Interviewer: The target is a cadherin domain of human protocadherin gamma-A9: AQRIYRVKVLENVPPGTWLLTATASDLDEGINGKVAYKFWKINEKQSLLFQLNENTGEISTAKSLDYEECSFYEMEIQAEDGGGLKGWTKVLISVEDVNDNRPEV

The starting nanobody, numbered sequentially along its chain, is: QVQLQESGGGLVQAGGSLRLSCTTSGFTSSDGGLSWFRQAPGEEREFVGRISFSDGITRYADSVKGRFTISRDNAKNTFYLQMNSLKTEDTAVYYCAAQSRYNPNLYWGQGTQVTVSS

Designer: All structures and binding effects here are computed predictions, not measurements.

Interviewer: Briefly, what does R50->V in the binder's CDR2 do to binding?

Designer: It's predicted to impair it severely. R50 lies against the target's W18 and forms a salt bridge with its E58. Valine is short and uncharged, so probably replaces neither contact, though the variant has no reliable bound structure to inspect.

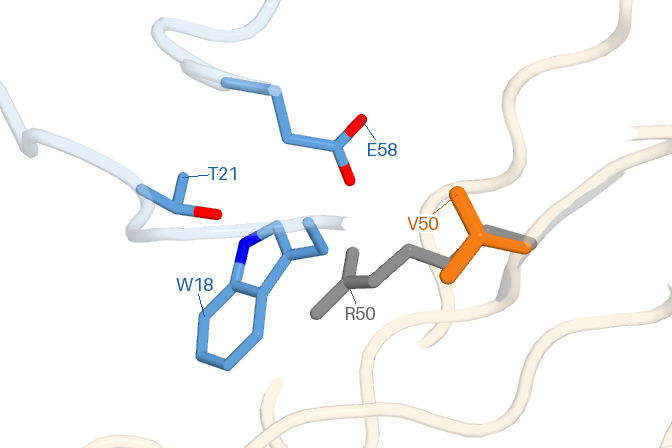
R50->V overlaid on the earlier pose, with the old side chain gray, the new one orange, and target W18, T21 and E58 blue. Dashes in these pictures mark polar contacts in a single prediction; the text goes by what most predictions agree on, which may be fewer bonds.

Interviewer: Is S52->F, also in CDR2, worse at binding than the incumbent?

Designer: No, it's predicted to be better, and it becomes the incumbent. Serine makes no lasting contact, whereas phenylalanine reaches target W18 and E58. The binder's R50 loses its salt bridge, but the added packing seems to outweigh that.

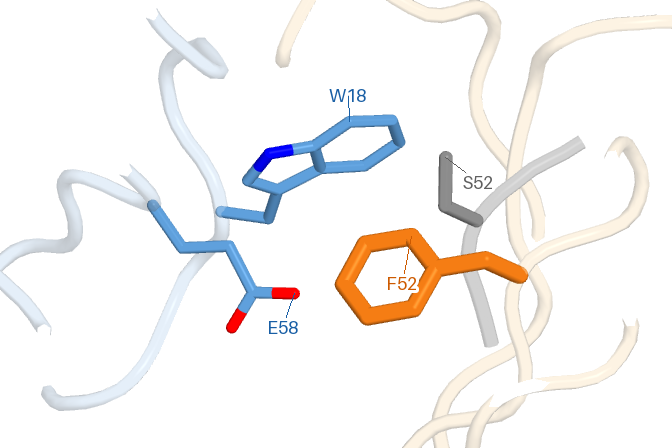
S52->F beside target W18 and E58.

Interviewer: What's the effect of Q99->L in CDR3?

Designer: Negative, and strongly so in the prediction. Q99 rests against target W18 and hydrogen-bonds to its backbone. Leucine is similar in size but its side chain cannot make that bond, which may be why no convincing complex emerges.

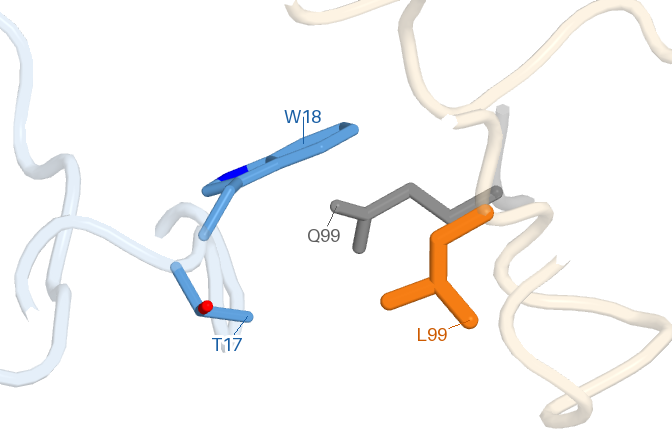
Q99->L overlaid on the earlier pose, with target T17 and W18.

Interviewer: Briefly, L106->K in CDR3 and binding?

Designer: It greatly impairs predicted binding. L106 only grazes target P14 and T17, yet with lysine the binder's placement becomes uncertain. Such light contacts hardly explain the loss, though a charge may be costly near this partly nonpolar loop.

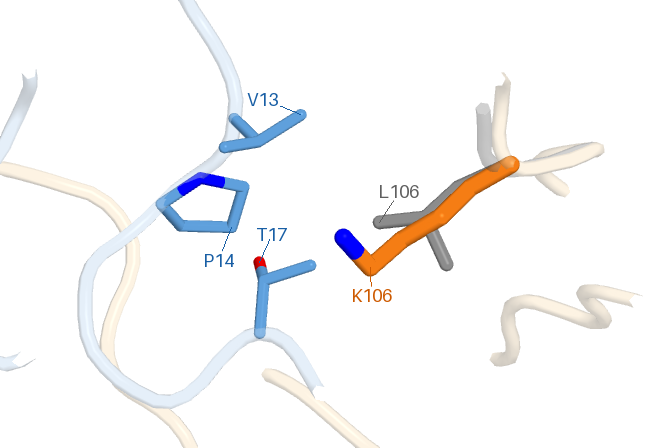
L106->K overlaid on the earlier pose, with target V13, P14 and T17.

Interviewer: Does G33->A in CDR1 bind worse than the incumbent?

Designer: No, it's expected to bind better, and it's carried forward with F52. Glycine scarcely reaches target W18, while alanine settles against it. The added methyl group probably fills a small gap beside the ring.

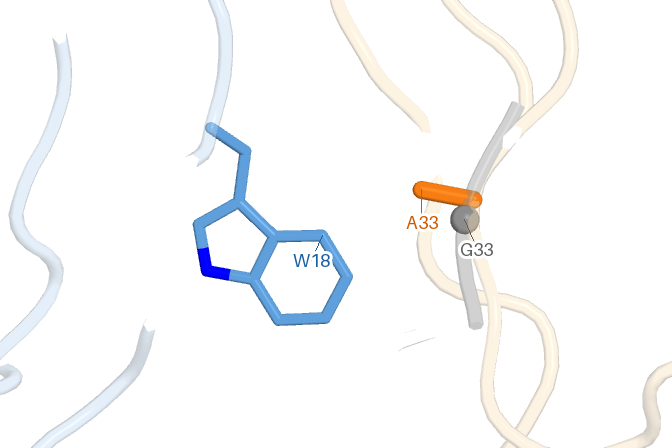
G33->A beside target W18.

Interviewer: What's the effect of Q99->I?

Designer: Sharply negative, by the prediction, with no dependable binding geometry. Isoleucine branches close to the main chain and lacks the amide that bonds to the backbone of target W18. Since leucine also does badly, the missing amide is a likelier cause than the branching.

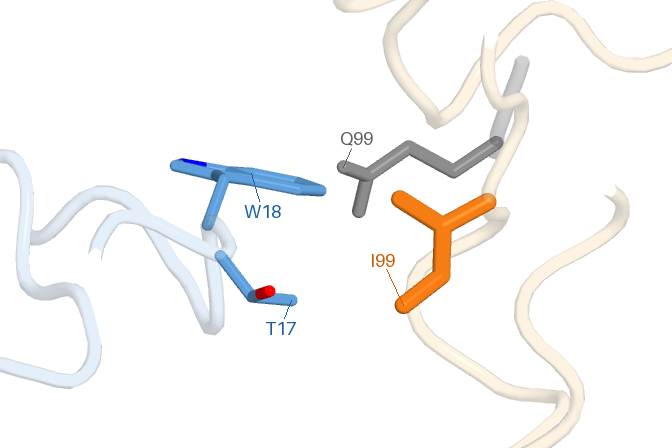
Q99->I with target T17 and W18.

Interviewer: And R50->N, briefly?

Designer: It badly impairs modelled binding and leaves the pose unresolved. In the incumbent, R50 lies along target W18 and hydrogen-bonds to the backbone of target G16. Asparagine can donate hydrogen bonds but, like valine, is much shorter, so reach appears to matter.

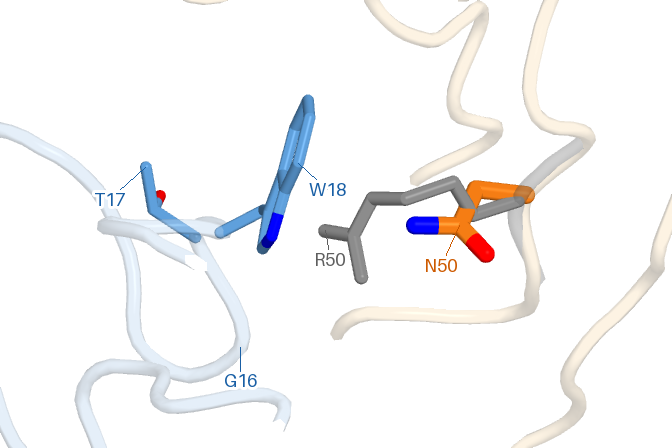
R50->N overlaid on the earlier pose, with target G16, T17 and W18.

Interviewer: Is the F52->M variant worse than the incumbent?

Designer: No, their predicted binding is comparable, so F52 stays. Methionine touches target W18 and E58 just as phenylalanine does, although binder F37 loses contact with target G16. A long, flexible, nonpolar side chain can apparently stand in for the ring.

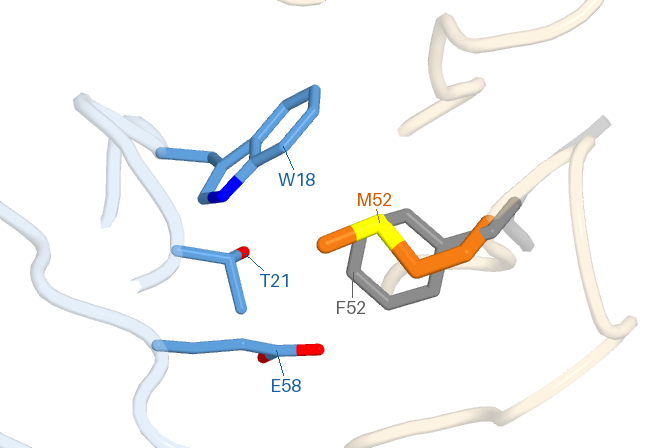
F52->M with target W18, T21 and E58.

Interviewer: What does F52->L do?

Designer: The predicted effect is negative. Leucine keeps target W18 but no longer reaches E58. In the framework, F37 parts from target G16, and E44 loses both target P15 and its hydrogen bond to target S64. Binder P104 gains a contact with target K8, seemingly too little to compensate. Spanning W18 and E58 looks like the useful feature at position 52.

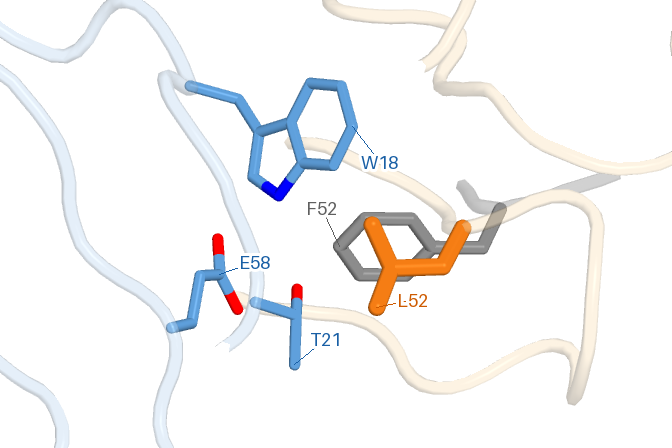
F52->L with target W18, T21 and E58.

Interviewer: Briefly, Y107->P in CDR3 and binding?

Designer: It's computed to impair it. Neither residue holds a steady contact with the target, so the contacts offer no explanation. Proline restricts the backbone and removes its amide hydrogen, which might disturb the base of the loop.

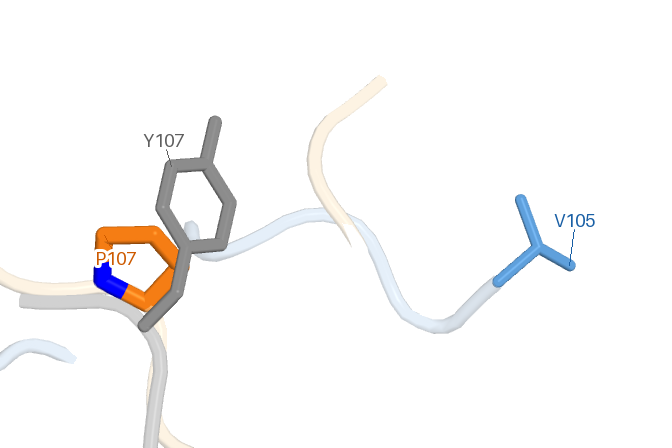
Y107->P with target V105.

Interviewer: Is Q99->Y worse at binding than the incumbent?

Designer: Yes, far worse in the prediction, and no trustworthy pose results. Tyrosine can hydrogen-bond, but its hydroxyl sits beyond a rigid ring, probably in the wrong place to copy glutamine's bond to the backbone of target W18.

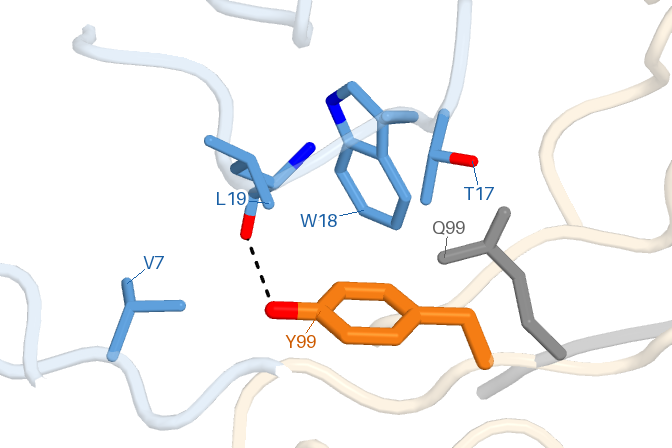
Q99->Y with target V7, T17, W18 and L19.

Interviewer: What's the effect of Q99->W?

Designer: Negative, with a large predicted loss and no settled arrangement on the target. Tryptophan may be too bulky to fit against target W18 and bond to its backbone as glutamine does. Aliphatic and aromatic replacements alike point to a need for the slender amide.

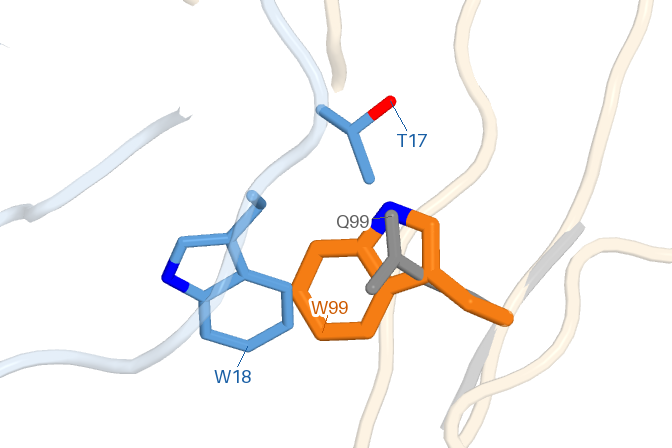
Q99->W overlaid on the earlier pose, with target T17 and W18.

Interviewer: How does P104->L in CDR3 affect binding?

Designer: It's predicted to impair it. Proline sits against target V7, V9 and L19, and leucine trades V9 for W18. Binder L106 picks up target V13, while binder E44 loses target P15. The larger side chain finds contacts but may fit these strands less well.

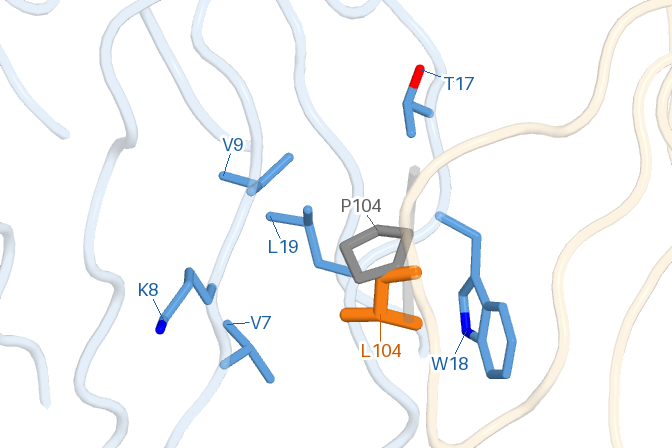
P104->L with target V7, V9, W18 and L19.

Interviewer: Is N105->E, next along the loop, worse than the incumbent?

Designer: Yes, its computed binding is worse. N105 touches target L10 and hydrogen-bonds to its backbone, whereas glutamate holds no stable contact. Binder P104 also loses target V7 and L19 while gaining K8. Glutamate's carboxylate cannot donate a hydrogen bond, which may release this part of the loop.

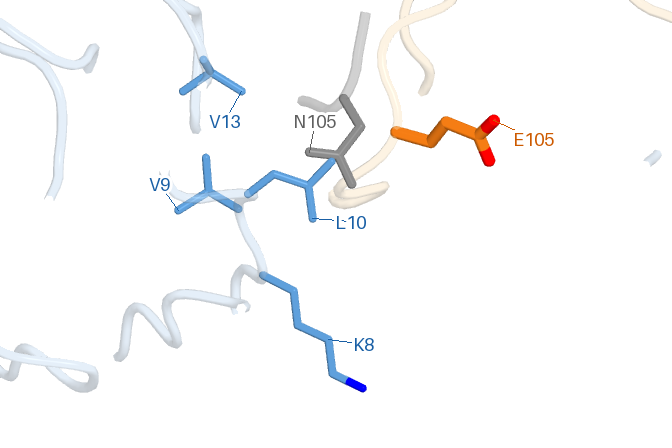
N105->E with target K8, V9, L10 and V13.

Interviewer: What's the effect of G32->R in CDR1?

Designer: Negative, as modelled. Arginine lies against target W18, which glycine only brushes, but binder R101 loses its own contact with W18, and binder F37 loses target G16. The newcomer may simply displace an existing partner from a crowded ring.

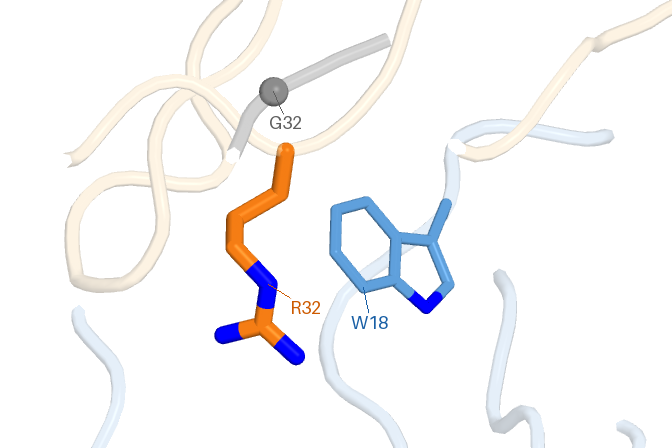
G32->R beside target W18.

Interviewer: Briefly, R59->Y in CDR2 and binding?

Designer: It's expected to impair it heavily, and the variant can't be placed with confidence. R59 rests against target E58 and forms a salt bridge with it. Tyrosine has no positive charge, so losing that pairing is the likely cost.

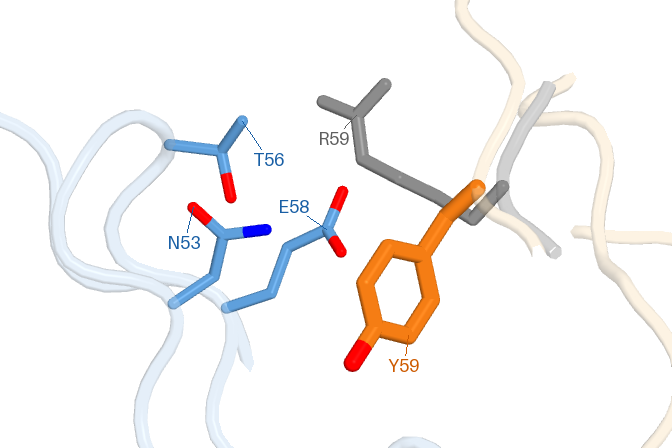
R59->Y with target N53, T56 and E58.

Interviewer: Is the P104->A variant worse than the incumbent?

Designer: No, it's predicted to bind better and becomes the incumbent. Of proline's contacts with target V7, V9 and L19, alanine keeps only V9, but its backbone now hydrogen-bonds to that of target K8. Binder Y102 also pairs with the K8 backbone and meets target L20. Binder N105 gains a hydrogen bond to target E96, while binder E44 loses its bond to target S64.

Replacing proline frees a backbone NH, which plausibly lets CDR3 pair with the target strand. Leucine frees it too yet does worse, so small size seems necessary as well.

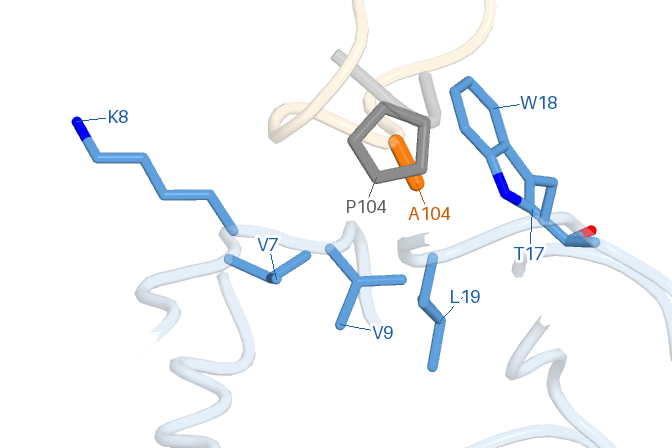
P104->A with target V7, K8, V9 and L19.

Interviewer: What's the effect of L106->T?

Designer: Negative, by a wide predicted margin. In this round's incumbent, L106 nestles against target V13 and T17, but threonine merely skims T17. Binder Y102 also loses its backbone bond to target K8. Binder E44 regains its bond to target S64, and binder A104 and N105 pick up target L19 and V9 respectively, without making up the loss. Taken with the lysine result, this suggests position 106 needs nonpolar bulk.

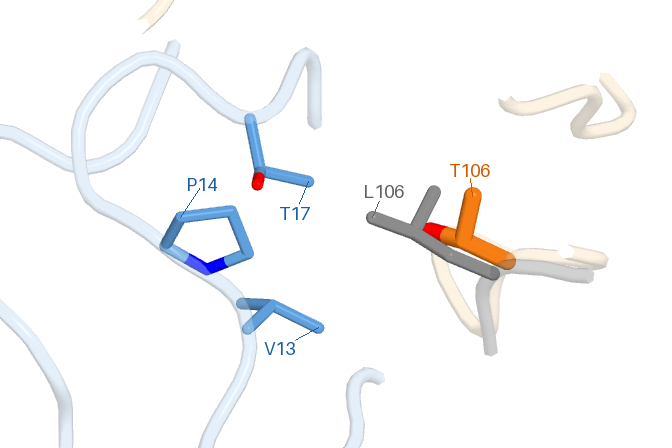
L106->T with target V13, P14 and T17.

Interviewer: Which design comes out best overall?

Designer: The one carrying S52->F, G33->A and P104->A. It's predicted to bind far better than the start, and its interface is modelled with confidence. Its sequence is: QVQLQESGGGLVQAGGSLRLSCTTSGFTSSDGALSWFRQAPGEEREFVGRIFFSDGITRYADSVKGRFTISRDNAKNTFYLQMNSLKTEDTAVYYCAAQSRYNANLYWGQGTQVTVSS

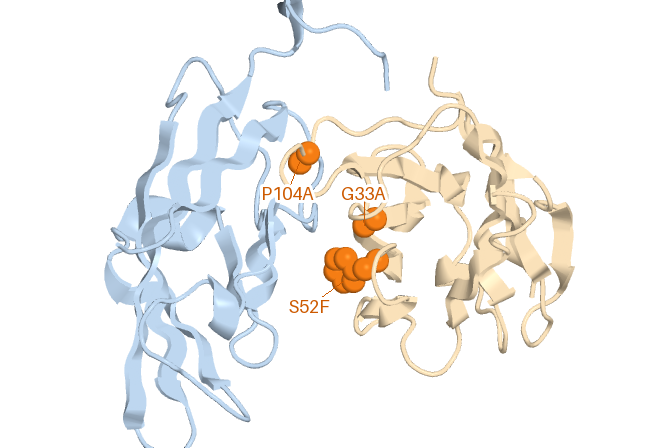
The whole final complex, with the target pale blue, the binder pale orange and the side chains that differ from the start as orange spheres.

Interviewer: So what does this target want from a binder?

Designer: The predictions favor surrounding target W18 with binder A33, R50, F52, Q99 and R101. That means a small methyl group at 33, arginine's reach at 50, phenylalanine or methionine at 52 to span W18 and E58, and glutamine at 99 to bond to the W18 backbone. Arginine at 59 supplies the charge partner for target E58.

Further along CDR3, they favor alanine at 104 for backbone pairing with target K8, asparagine at 105 for target L10 and E96, and leucine at 106 against target V13 and T17. Framework residues F37, E44, R45, F47 and W108 cover the target loop from P14 to G16, though no round tests them.

They argue against aliphatic or aromatic replacements at 99, shorter side chains at 50, leucine at 52 or 104, and removing the charge at 59. They also disfavor crowding W18 from position 32, an acid at 105, polar or charged residues at 106, and proline at 107.